# Side-chain changes in a minibinder for a Bacillus MobA-like protein

The target was a MobA-like NTP transferase domain-containing protein from Bacillus.

Target sequence: MKKINKSKRFGALILAAGESSRMGKPKQLLSINNETMIQHVIKQVVQAGFNQIILVLGFMDKTVEKSISIKIRKKVEIVRNDQYKKGISSSIKIGIGSFKGDIPVFIFLGDQPIISQKLILEMKTCYLKYQYDAIRNNYNNTPAHPVLLGPKLLKKVDELEGDKGFNTLINKNKISVKNIDNSNDFPIIDIDTQEDYFKFIELKEGYECDQ

Starting minibinder: NHLSRKKQTRRAKRRLIRFFLEMYRKGKKVTEEDLERFIQEEGLEDFAPDLKKLYKQYLPAVEFFEGSQ

All structures and binding effects described here were predicted by computation, and none was measured in an experiment.

## Design 1: R18L/L21F/R25W/F65L

On binder helix 1, R18 and R25 formed salt bridges with target E202 and E195, respectively, and L21 lay against target E195, F198 and K199. On helix 3, F65 contacted target L30, I191 through Q194, and Y197.

The combination was computed to be strongly unfavorable, and the starting design was retained. No reliable binding arrangement emerged. Losing the charge pairs or the aromatic ring at 65 could have contributed, but the effects could not be separated.

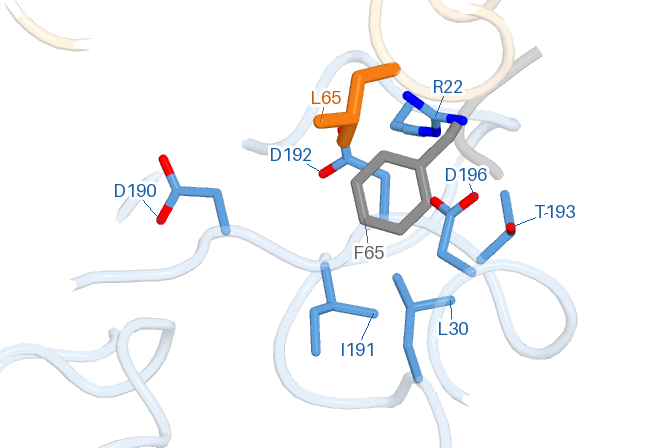
F65L near target L30, I191 and T193, with the old side chain gray, the new one orange and target residues blue. In every panel, a dashed line is a polar contact in that particular model; the description keeps to bonds found in a majority of the models.

## Design 2: Y58M

Binder Y58, on helix 3, touched target S31, Y197, F198 and I201. Methionine was computed to be about neutral and was not kept. It held all these contacts except S31, while binder F65 gained target K27. A flexible hydrophobic chain apparently could stand in for the ring.

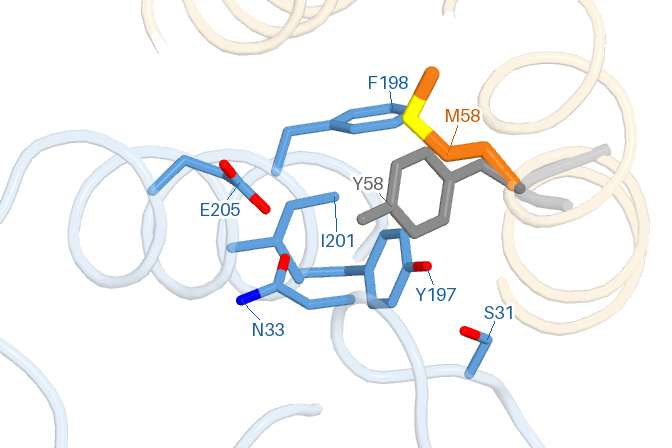
Y58M beside target S31, Y197, F198 and I201.

## Design 3: Y24H

Binder Y24, on helix 1, rested against target Q194 and E195. This change was computed to be favorable, giving the best design so far. H24 touched only target Q194, which binder V62 now also reached, and binder Y58 lost target S31. The smaller polar ring may have fitted better at the polar start of the target helix.

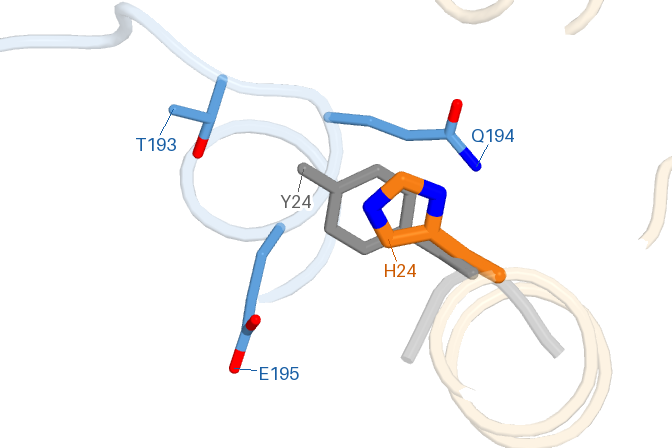
Y24H beside target T193, Q194 and E195.

## Design 4: R10H/I17V/K53S/E63A

On helix 1, binder R10 paired with target E208 and hydrogen-bonded to the E205 backbone, while binder I17 met target F198, I201 and E202. On helix 3, K53 had no lasting partner and E63 grazed target M23.

Together these were computed to be favorable, and all four were carried forward. H10 hydrogen-bonded to target E205 and touched E208 and C209, and V17 kept the isoleucine's partners. S53 and A63 only brushed target N34 and K25, respectively. Binder K7, Q57 and F64 gained contacts, while Y58 and A61 lost some. The helices may have settled differently, though no single change could be credited.

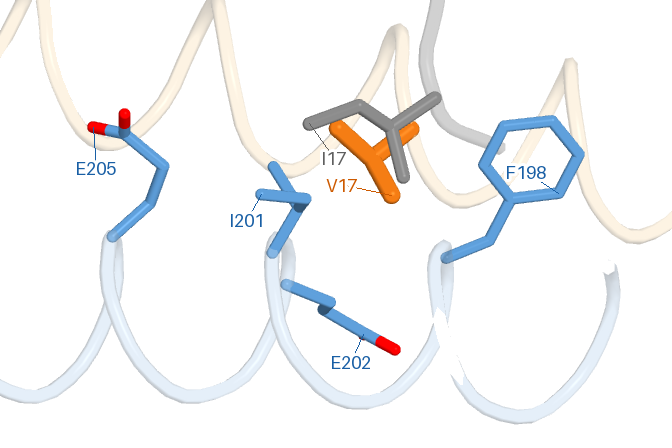
I17V among target F198, I201, E202 and E205.

## Design 5: P60R

Binder P60 sat within helix 3 and made no consistent contact with the target. Arginine was computed to be favorable, and this became the best design so far. R60 hydrogen-bonded to target loop residues S31 and N34. Binder Q57 gained hydrogen bonds to target Y197 and the S31 backbone, and binder R14 reached target E202, although H24 lost a hydrogen bond to target Q194. The long polar chain probably helped secure the loop, and removing proline may also have steadied the helix.

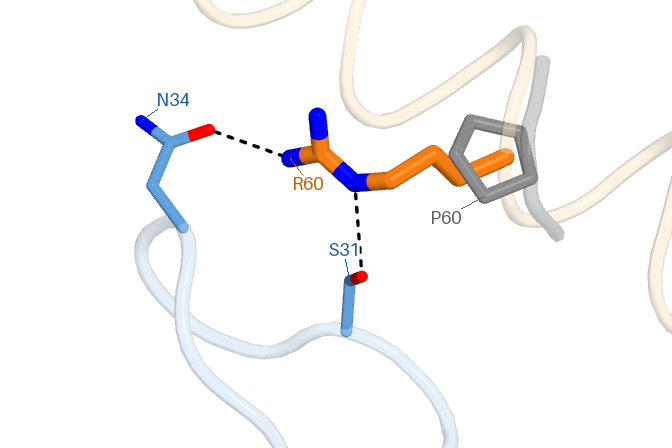
P60R with target S31 and N34.

## Design 6: K7L/R18E/R60E/F64V

On helix 1, binder K7 touched target C209 and R18 paired with target E202. On helix 3, R60 bonded to target S31 and N34, and F64 lay across target M23, K25 and L30.

The set was computed to be unfavorable and was dropped. L7 still touched target C209, E60 formed a salt bridge with target K25, and V64 contacted target K25, P26, K27 and L30, with backbone hydrogen bonds to S20 and S21. E18, however, placed a negative charge beside target E202. That repulsion and the lost R60 bonds plausibly outweighed the new contacts.

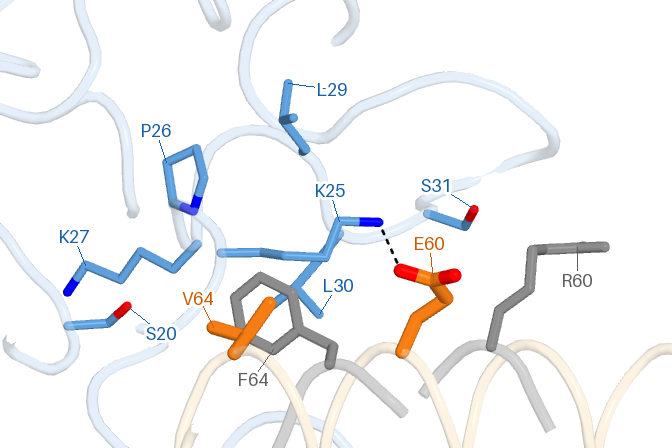
F64V and R60E near target K25, P26, K27, L30 and S31.

## Design 7: K7Q

Binder K7, early in helix 1, leaned on target C209. Glutamine was computed to make little difference and was not adopted. Q7 kept the contact, suggesting that it did not require a positive charge.

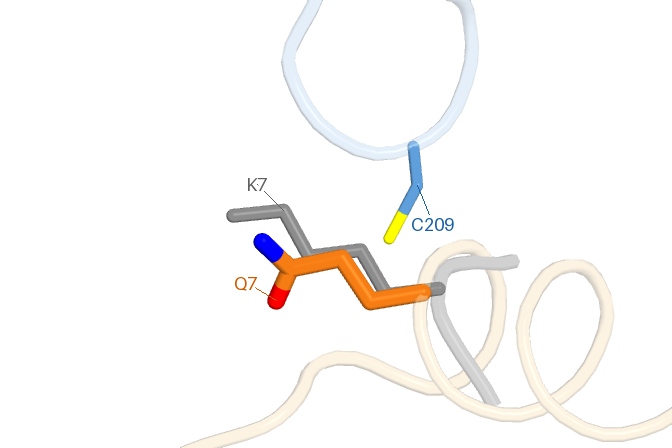
K7Q next to target C209.

## Design 8: F65H

Binder F65 sat among target M23, L30, T193, Q194 and Y197. Histidine was computed to be strongly unfavorable, so phenylalanine stayed. The binder could no longer be placed on the target with confidence. A smaller, more polar ring was probably a poor match for this partly hydrophobic pocket.

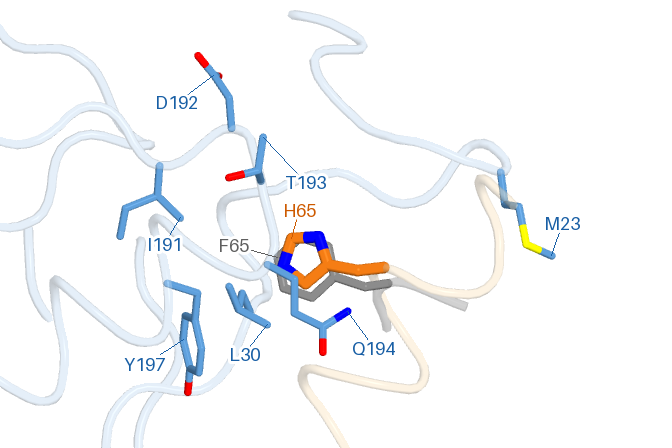
F65H among target M23, L30, T193, Q194 and Y197.

## Design 9: R18N/A63R/F64L/F65V

Binder R18 had its salt bridge to target E202, and A63 lightly touched target K25. Binder F64 and F65 shared target M23 and L30, with F65 extending to target Y197.

This combination was computed to be highly unfavorable and was discarded. The modelled complex was too uncertain to assign contacts. Removing two neighboring rings and a charge pair offered a possible explanation.

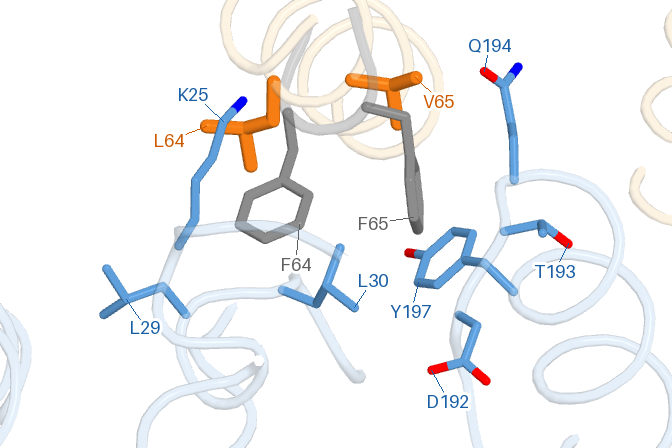
F64L and F65V, overlaid on the earlier design's pose, near target K25, L30, Q194 and Y197.

## Design 10: F65V

Binder F65 linked target M23 and L30 with T193, Q194 and Y197. Valine alone was computed to be strongly unfavorable and was not kept. V65 reached only target Q194. Binder F20 also lost target F198, and Q57 lost its bond to the target S31 backbone. Valine was likely too short to fill the pocket, so hydrophobicity alone seemed insufficient.

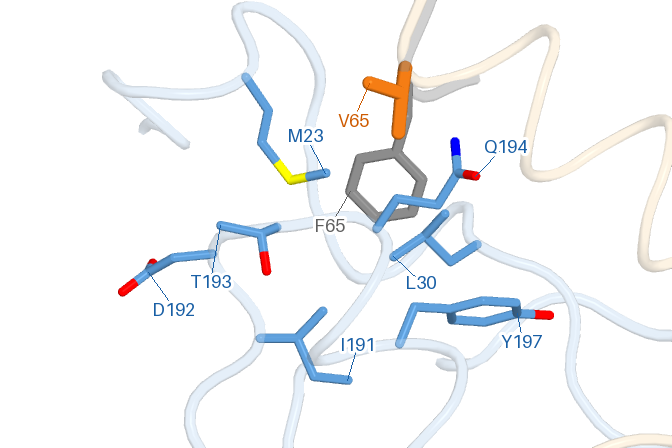
F65V with target M23, L30, Q194 and Y197.

## Design 11: R14H/H24N/Q57S/A61Y

On helix 1, binder R14 contacted target E202, E205 and G206, and H24 contacted target Q194, E195 and F198. On helix 3, Q57 hydrogen-bonded to the backbone of target S31, N33 and N34 and to Y197, which binder A61 also touched.

The changes were computed to be strongly unfavorable and were set aside. No dependable complex was predicted. Serine may have been too short for the loop bonds, or tyrosine too bulky at 61, but neither was tested alone.

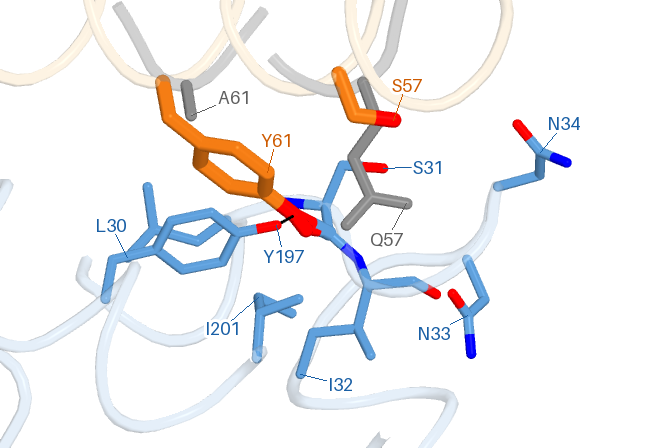
A61Y and Q57S near target L30, S31, N33, N34 and Y197.

## Design 12: R14L/F20V/R25A/Q57R

Along binder helix 1, R14 lay against target E202, E205 and G206, F20 met target F198, and R25 paired with target E195. Binder Q57 bridged the target's S31 loop and Y197.

This set was computed to be very unfavorable, leaving the best design so far unchanged. The binder's placement was uncertain, so contacts could not explain the result. Removing two arginines from beside an acidic helix was one possible cause.

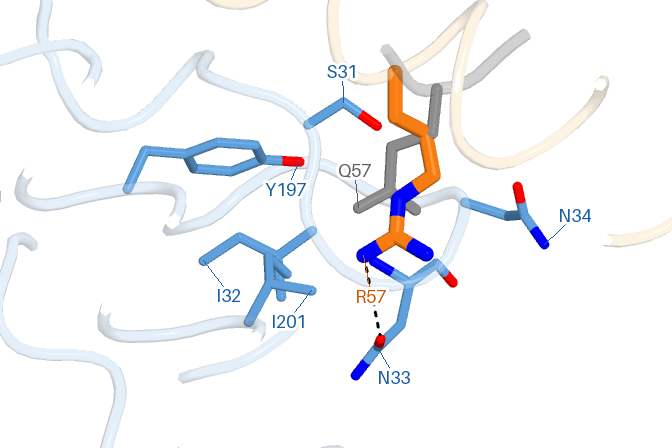
Q57R near target S31, N33, N34 and Y197.

## Design 13: R14E/H24I/Y58F/F65V

Binder R14 faced target E202 and E205, H24 lay by target Q194, E195 and F198, Y58 touched target F198, and F65 occupied the pocket by target L30 and Y197.

The design was computed to be strongly unfavorable and was dropped. It gave no trustworthy pose. F65V had been very costly on its own and might have sufficed, while glutamate at 14 could have added repulsion.

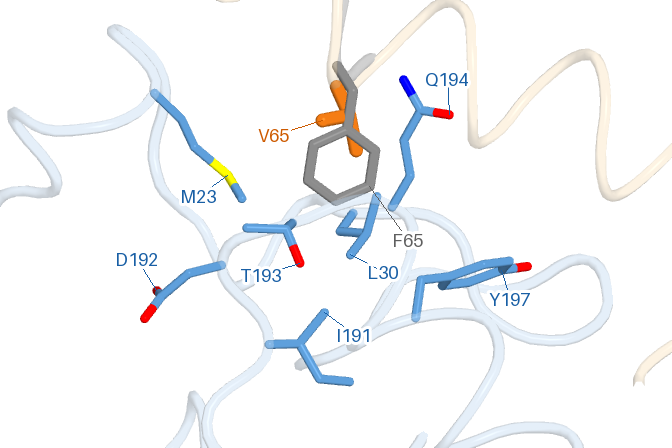
F65V surrounded by target M23, L30, T193, Q194 and Y197.

## Design 14: Y58L

In the best design so far, binder Y58 touched only target F198. Leucine was computed to be roughly neutral and was not carried forward. L58 preserved that contact, and binder H24 and V62 gained interactions with target Q194. As with methionine, an aromatic ring seemed unnecessary.

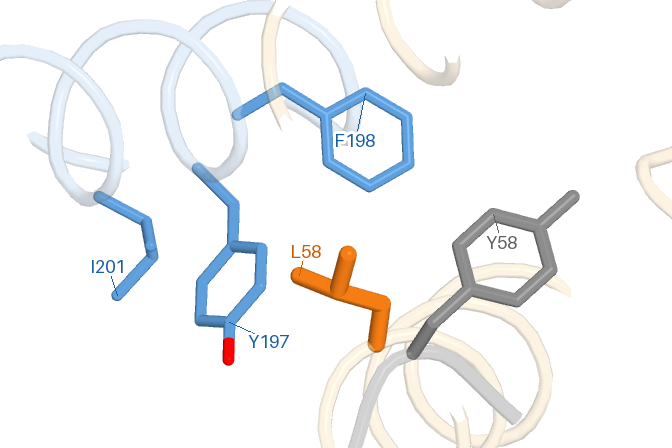
Y58L beside target Y197, F198 and I201.

## Design 15: Y58F

This change removed the hydroxyl from binder Y58, which rested on target F198. It was computed to have little effect, so tyrosine remained. F58 touched target Y197, F198 and I201, while other contacts were both gained and lost. The position apparently tolerated several large hydrophobic side chains about equally.

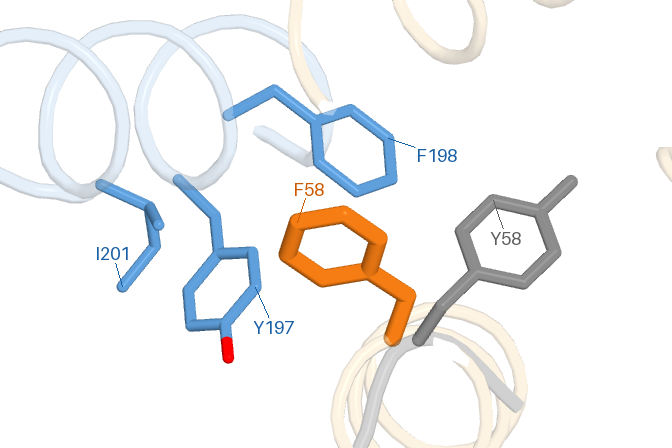
Y58F beside target Y197, F198 and I201.

## Design 16: S68N

Binder S68, in the tail after helix 3, had no persistent target contact. Asparagine was computed to be about neutral and was not kept. N68 found no partner either, which probably explained the result.

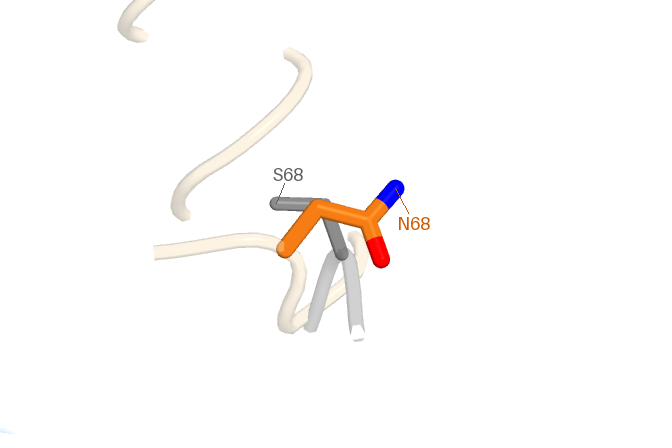
S68N, with no target residue near enough to be drawn.

## The best design overall

Design 5 was the best, carrying R10H/I17V/Y24H/K53S/P60R/E63A. It was computed to be far more favorable than the start, and its interface was predicted with confidence.

Final sequence: NHLSRKKQTHRAKRRLVRFFLEMHRKGKKVTEEDLERFIQEEGLEDFAPDLKSLYKQYLRAVAFFEGSQ

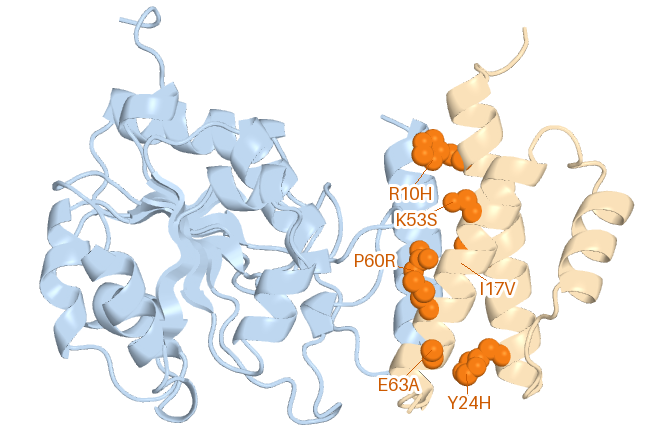
The whole final complex, with the target pale blue, the binder pale orange and side chains that differ from the start as orange spheres.

## What the predictions favored

The clearest preference was for phenylalanine at binder position 65, in the pocket formed by target M23, L30, T193, Q194 and Y197. Histidine and valine were each strongly disfavored, as was a combination containing leucine. Nearby, arginine was favored over proline at 60, where it joined binder Q57 in hydrogen bonding to the target loop from S31 to N34. Binder F64 and the small A61 completed this patch, though neither was varied alone.

On helix 1, the best design surrounded target F198 with hydrophobic V17, F20 and L21, and histidine was favored over tyrosine at 24. Binder H10, K13, R14, R18 and R25 faced the target's row of glutamates. Every design that replaced R14, R18 or R25 fared worse, always alongside other changes, which tentatively argued for keeping them basic and avoiding acidic residues there.

The predictions left more freedom at binder position 58, which accepted methionine, leucine or phenylalanine, and at 7 and 68, where the polar replacements tried made little difference.